Interviewer: A tyrosine on one of the target's strands stands out at this site, with leucines nearby. The target is a class II aldolase/adducin family protein from Methanobrevibacter, possibly just one domain of it.

Target sequence: MNDDVSKLIEVCNNIYDRQLVSGKSGNVSIRLGDYIAITPTLKPINGLNEKEIVLVDMDGNSLTNGDPSSEVGMHLGIYKKRDDINAIIHTHSPYATGFSFNYEKLKILEDYSKFYNINLSSVDYENPGSKELALKASEKIIKNDALILKKHGILCAGKNLKETESLIIFIEESAKTKFISIMLNSVKDIE

Starting minibinder: MARARREFRSLSRAEKEQALRRLRAIRDGIDLAREAFNEEVEGPETDEEVEAYIAILEELLRQ

The predicted pose of the binder on its target:
Amino acid sequence: MNDDVSKLIEVCNNIYDRQLVSGKSGNVSIRLGDYIAITPTLKPINGLNEKEIVLVDMDGNSLTNGDPSSEVGMHLGIYKKRDDINAIIHTHSPYATGFSFNYEKLKILEDYSKFYNINLSSVDYENPGSKELALKASEKIIKNDALILKKHGILCAGKNLKETESLIIFIEESAKTKFISIMLNSVKDIE
Amino acid sequence: MARARREFRSLSRAEKEQALRRLRAIRDGIDLAREAFNEEVEGPETDEEVEAYIAILEELLRQ
Repeated sequence: MNDDVSKLIEVCNNIYDRQLVSGKSGNVSIRLGDYIAITPTLKPINGLNEKEIVLVDMDGNSLTNGDPSSEVGMHLGIYKKRDDINAIIHTHSPYATGFSFNYEKLKILEDYSKFYNINLSSVDYENPGSKELALKASEKIIKNDALILKKHGILCAGKNLKETESLIIFIEESAKTKFISIMLNSVKDIE
Repeated sequence: MARARREFRSLSRAEKEQALRRLRAIRDGIDLAREAFNEEVEGPETDEEVEAYIAILEELLRQ
């Protein structure tokens, strides 16, 4: 149990160091039986200690003293839809999120991900922390490994923290590569 | 057990409900719940003590 929480904290530090989140953005959770351990609200996710991680039951009751992420409803909704998901990572990944502001370019990123056997789809904008976002995300995750939350961020769900971390890093790196490729192909040489 | 019942009786209803949720999670093997429980009261050391604490709190909450 404490080993799982230590790994959660390490992943939080890694995604922070990779600049997938900034300030107080981002949230990470793991499934622990019929409960989840999730990052707290209103705190940067880097440098967390074990006491700051919030234990929540599937009804949304916090069992530790901290307040869970404002996205806890989205995390719980996803865990209820997919028994094979044991880790969820949500970031504001600037390149992947940036694609969500252009519908045609977002489709390019989704198609690129499929080439690598990654099921990436998108969810129309809903207010962060809202029940509407949680419902849409939990419905879309049924057939996908990752979701672009349009104009907000991205979410990855996987069987464990390590694979989920690898996936969310890969999606942002892929978005960066595609952004650079599109920009280079758009610039005309001037003689 | 008499000491545990006395300690639980002194808790508010909300505190009893939280203690019960934590004990059920401890029974399910969740270490975070044990750490949270032990910050408030001296915690159970055996599975039998966990079940006994749960039974006491369930009884007190039926009032």

How does the binder sit?

Designer: Its second and third helices and their connecting loop lie against the target's Tyr35, Leu55, Leu63 and neighbors. Every structure and binding effect here is computed, so however believable, none is a measurement.

Interviewer: What does D31Y do, in the third helix?

Designer: The binder's Asp31 rests against target Met1. With tyrosine, predicted binding is weaker. The ring lies on target Asn2 instead, apparently a poor exchange in this setting.

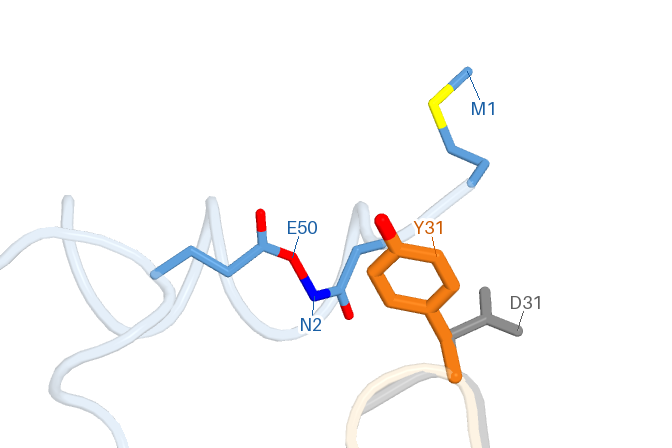
D31Y near target Met1, Asn2 and Glu50, with the old side chain gray, the new one orange and target residues blue. These views use one predicted model apiece and draw its polar contacts as dashes; the discussion ignores those that don't recur across predictions.

Interviewer: And A36K, in the same helix?

Designer: Binder Ala36 sits against target Thr64. This candidate is predicted to bind far worse. No reliable pose emerges, perhaps because lysine is too long for the space.

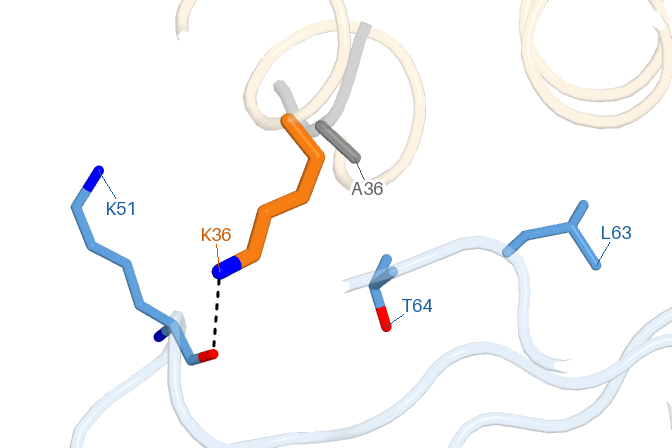
A36K with target Lys51, Leu63 and Thr64.

Interviewer: What about G29S+L32I?

Designer: The binder's loop residue Gly29 has no regular partner, while its Leu32 meets target Val5 and Leu55. Predicted affinity falls sharply, and the placement becomes uncertain. Serine could restrict the loop, or isoleucine could fit the helix badly; the effects can't be separated.

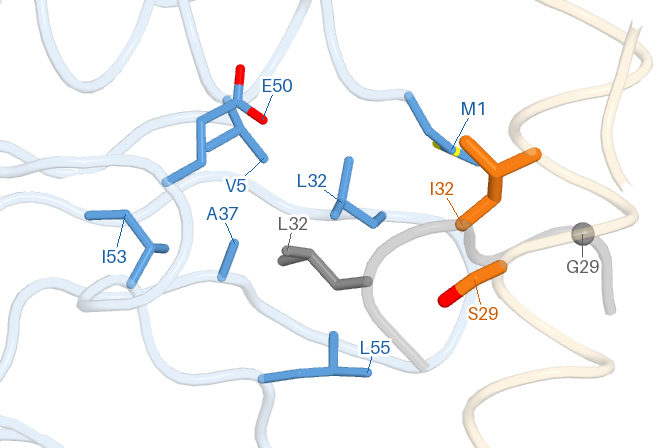
G29S+L32I on the incumbent's pose, near target Val5, Ile53 and Leu55.

Interviewer: How does I30D fare?

Designer: From the binder's loop, Ile30 nestles against the target's Leu32, Tyr35 and Leu55. Aspartate is predicted to be very harmful. The model finds no convincing complex, probably because a charge is costly among such oily neighbors.

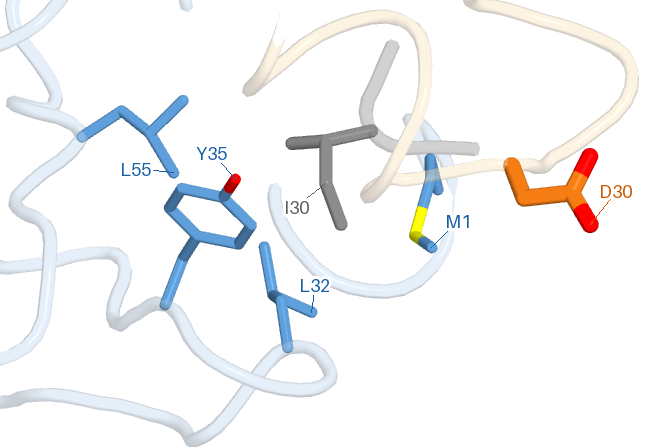
I30D on the incumbent's pose, near target Leu32, Tyr35 and Leu55.

Interviewer: And A25V+G29V?

Designer: Binder Ala25, in the second helix, lies against target Tyr35, and Gly29 again has no lasting contact. The pair is much less likely to bind, by the model. With no dependable pose, crowding and loop strain are only guesses.

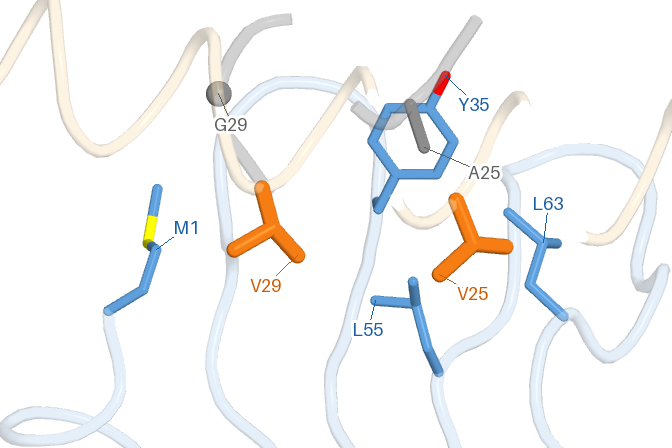
A25V+G29V on the incumbent's pose, near target Tyr35, Leu55 and Leu63.

Interviewer: What about A25V alone?

Designer: That changes just the alanine facing target Tyr35, and it is predicted to bind worse. Valine still touches the ring, but binder Asp28 stops packing there, suggesting that the bulk shifts the helix. Binder Glu35 also moves away from target Glu50. The milder loss implies that G29V adds harm in the pair.

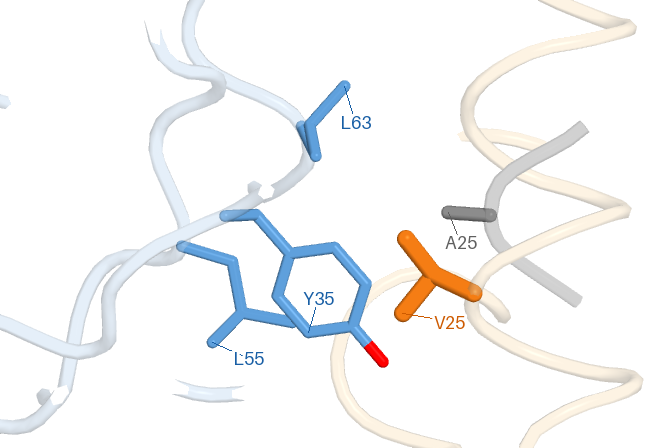
A25V with target Tyr35, Leu55 and Leu63.

Interviewer: What happens with I30T+D31M?

Designer: The binder's Ile30 gives way at the patch around target Tyr35, as does its Asp31 beside target Met1. Predicted binding is much weaker, with no settled arrangement. Smaller, more polar threonine may cover the patch poorly, though methionine could share the blame.

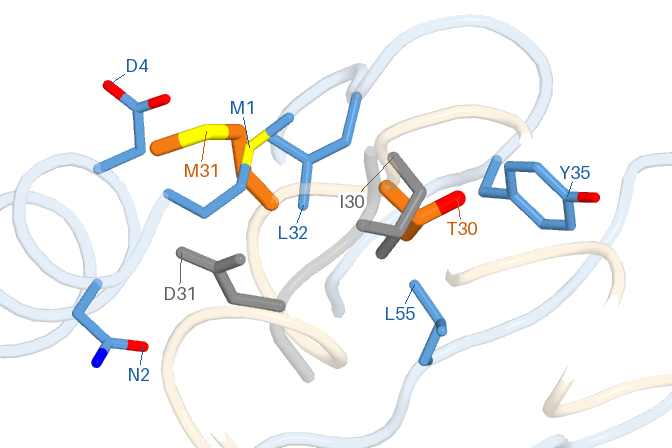
I30T+D31M on the incumbent's pose, near target Met1, Leu32, Tyr35 and Leu55.

Interviewer: And R22S, in the second helix?

Designer: Binder Arg22 lies along target Leu63 and hydrogen-bonds to its backbone and to target Asn65. Serine makes predicted affinity fall steeply. The pose becomes unreliable, presumably because serine is too short to do either job.

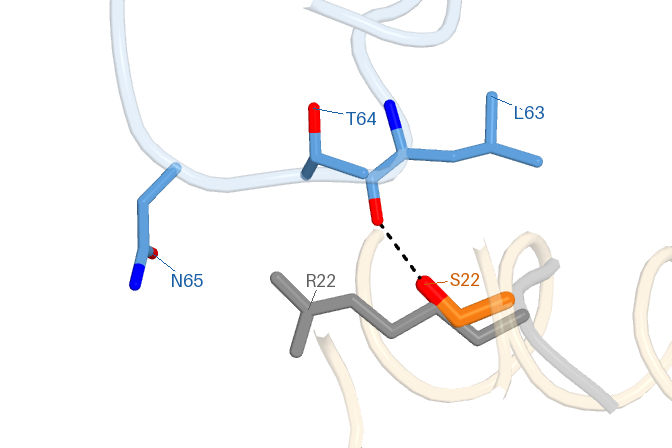
R22S with target Leu63, Thr64 and Asn65.

Interviewer: What does Q18L do, a turn earlier?

Designer: Binder Gln18 hydrogen-bonds to the backbone of target Ser62. The candidate is predicted to bind better and becomes the incumbent. Leucine packs against target Leu63, and covering that nonpolar surface seems worth more than the lost bond.

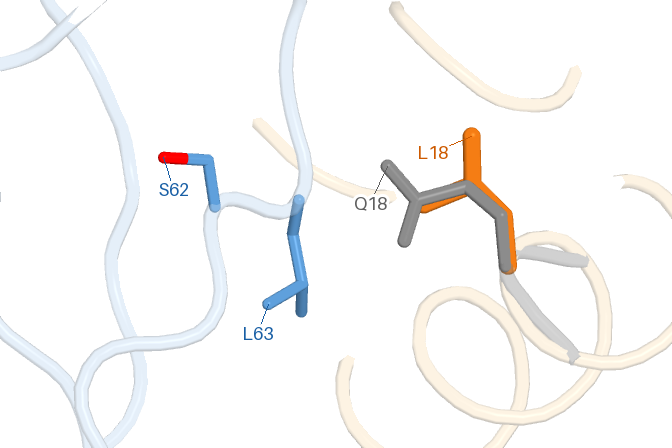
Q18L with target Ser62 and Leu63.

Interviewer: And R21M+A33E?

Designer: The binder's Arg21 leans on target Asn61 and Leu63, while its Ala33 grazes target Leu55. Together the substitutions are predicted to be very harmful, leaving no trustworthy pose. Losing arginine or putting a charge near that leucine could each be responsible.

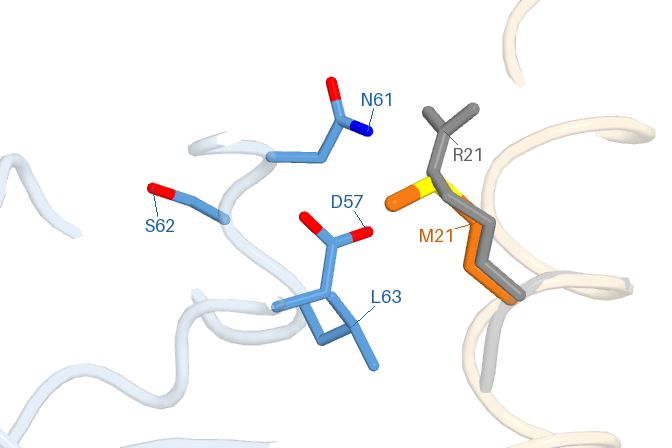
The R21M substitution on the incumbent's pose, near target Asp57, Asn61 and Leu63.

Interviewer: How about A36H?

Designer: This replaces the binder's alanine against target Thr64, and predicted binding is far weaker. Histidine touches target Lys51 and Thr64, and binder Arg22 regains its bond to target Asn65. But binder Leu18 leaves target Leu63, binder Leu32 leaves target Val5, and binder Glu39 loses a salt bridge to target Lys51. As with lysine, bulk here seems to dislodge the binder.

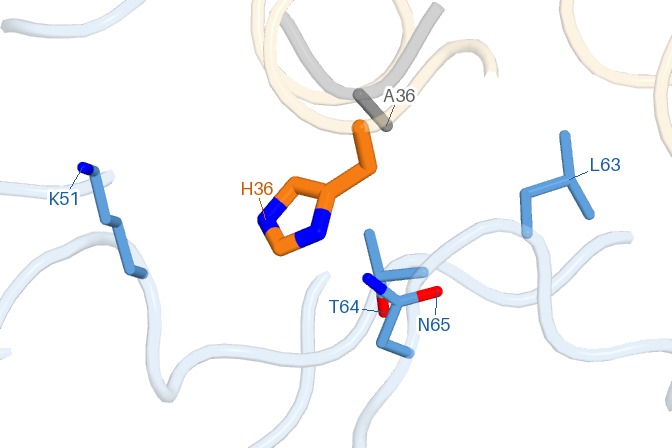
A36H with target Lys51, Leu63, Thr64 and Asn65.

Interviewer: And L32F?

Designer: The binder's Leu32 fits against target Val5 and Leu55. With phenylalanine it is much less likely to bind, by the model. No clear pose results, which suggests that shape matters here as well as hydrophobicity.

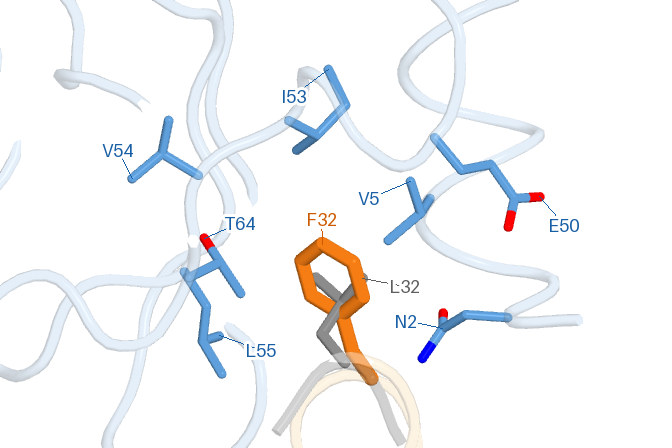
L32F with target Val5, Ile53 and Leu55.

Interviewer: What about D31E?

Designer: In the incumbent, binder Asp31 only brushes target Asn2. Glutamate is predicted to be harmless, with no real gain, so aspartate stays. The longer side chain keeps the same charge and the same faint contact, which may explain the indifference.

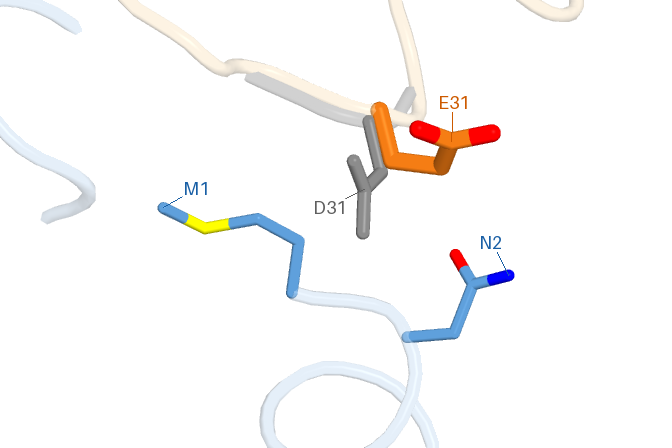
D31E with target Met1 and Asn2.

Interviewer: And L18K?

Designer: Binder Leu18 covers target Leu63. Predicted affinity falls with lysine, which merely skims target Ser62, Thr64 and Asn65. Binder Arg22 picks up its bond to target Asn65, but binder Ala25 loses a backbone hydrogen bond to target Tyr35. As with glutamine, a polar tip seems less useful here than nonpolar packing.

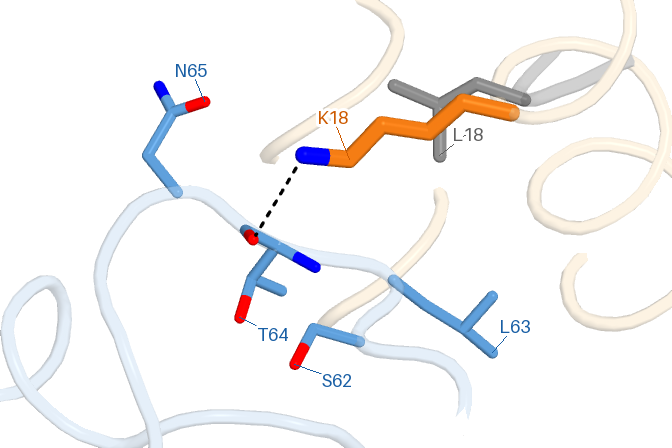
L18K with target Ser62, Leu63, Thr64 and Asn65.

Interviewer: How does R21F+I30L fare?

Designer: Binder Arg21 rests on target Asn61 and Leu63, and binder Ile30 on target Leu32, Tyr35 and Leu55. The candidate is predicted to bind far worse, and its position is unresolved. Both newcomers are hydrophobic, so shape or the lost charge may matter, but neither substitution is isolated.

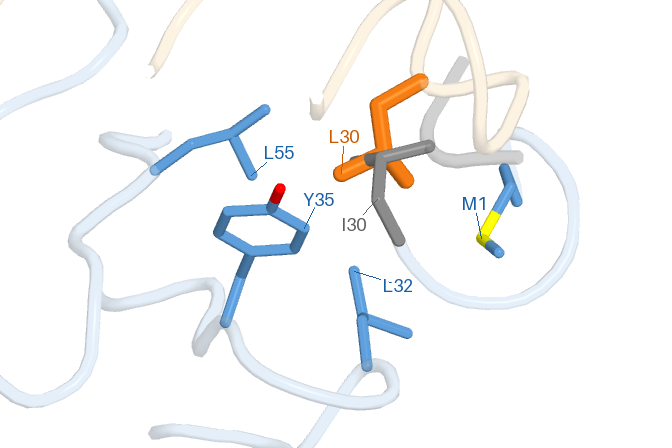
The I30L substitution with target Leu32, Tyr35 and Leu55.

Interviewer: And A25F+D28V?

Designer: The binder's Ala25 and Asp28 both press on target Tyr35 and hydrogen-bond to it, alanine through its backbone. Asp28 also lies near the like-charged target Asp34. Predicted affinity falls heavily, with no credible pose. Phenylalanine may crowd the tyrosine, and valine cannot make aspartate's bond; either could outweigh any relief from repulsion.

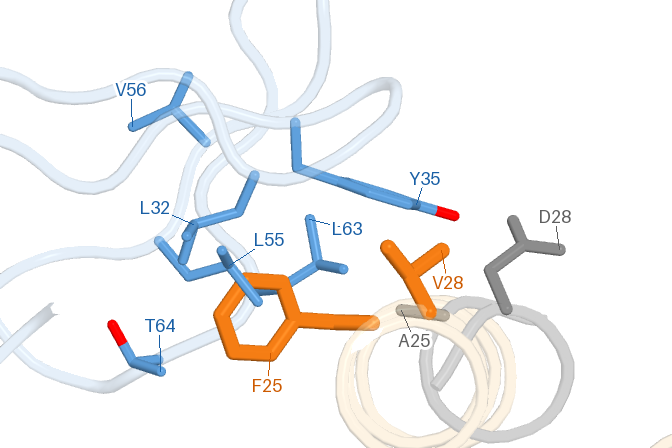
A25F+D28V on the incumbent's pose, near target Tyr35, Leu55 and Leu63.

Interviewer: What about E35L+V41F?

Designer: In the incumbent, neither Glu35 in the third helix nor Val41 in the following loop keeps a target contact. The pair is predicted to be helpful and is carried forward. Binder Leu35 now packs on target Glu50, while binder Phe41 stays clear of the target. Removing an acid near another acid is a plausible reason, though the credit can't be assigned to one substitution.

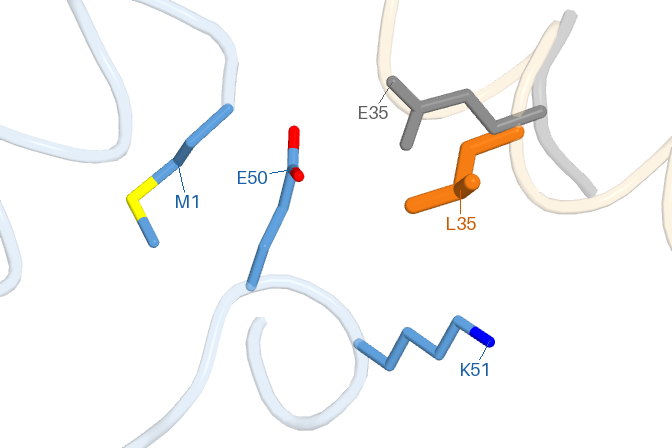
The E35L substitution with target Met1, Glu50 and Lys51.

Interviewer: And D31Y on this incumbent?

Designer: Binder Asp31 now touches and hydrogen-bonds to target Asn2. This time predicted binding is stronger, and tyrosine is kept. It packs on target Asn2 and Glu50 and hydrogen-bonds to the latter. The binder's Leu32 gains target Ile53, its Glu39 packs on target Lys51, and its Asp28 draws away from target Asp34. The earlier D31Y lacked the Glu50 contact. Perhaps replacing binder Glu35 lets the ring approach, though the backgrounds also differ at positions 18 and 41.

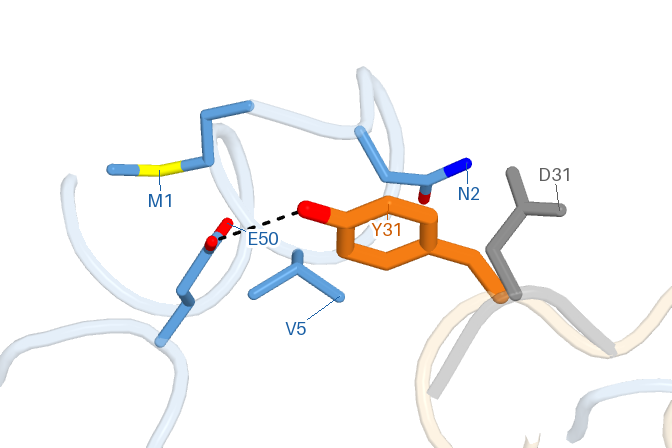
D31Y with target Met1, Asn2, Val5 and Glu50.

Interviewer: Which design is best overall?

Designer: The one with Q18L+D31Y+E35L+V41F. It is predicted to bind far better than the start, with a confidently modelled interface.

Final sequence: MARARREFRSLSRAEKELALRRLRAIRDGIYLARLAFNEEFEGPETDEEVEAYIAILEELLRQ

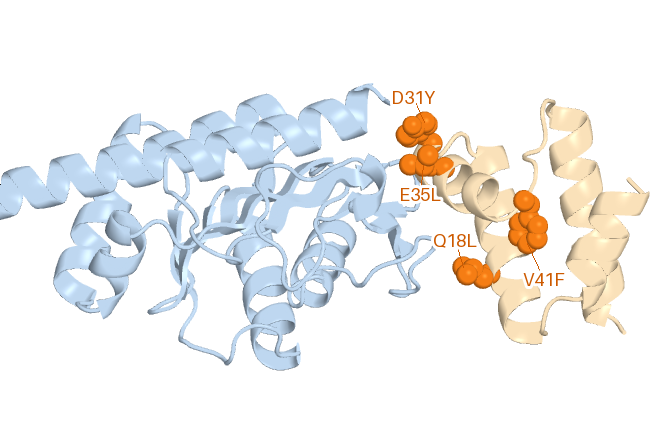
The final complex, with the target pale blue, the binder pale orange and side chains that differ from the start as orange spheres.

Interviewer: What does this target want from a binder?

Designer: The predictions favor closely fitted nonpolar side chains: the binder's Ile30 on target Leu32, Tyr35 and Leu55, its Leu32 on target Val5, Ile53 and Leu55, and its Leu18 on target Leu63. Binder Arg22 supplies the reach to pack on that leucine and bond to its backbone. The binder's Arg21 beside it and Asp28, bonded to target Tyr35, seem worth keeping, though they change only in pairs.

Around target Glu50 and Lys51, the model favors binder Tyr31 in the company of Leu35, with Glu39 providing a salt bridge. It disfavors anything tried that is larger than alanine at binder positions 25 and 36, a charge at 30, a ring at 32 and a short side chain at 22. Replacing binder Gly29 also looks risky.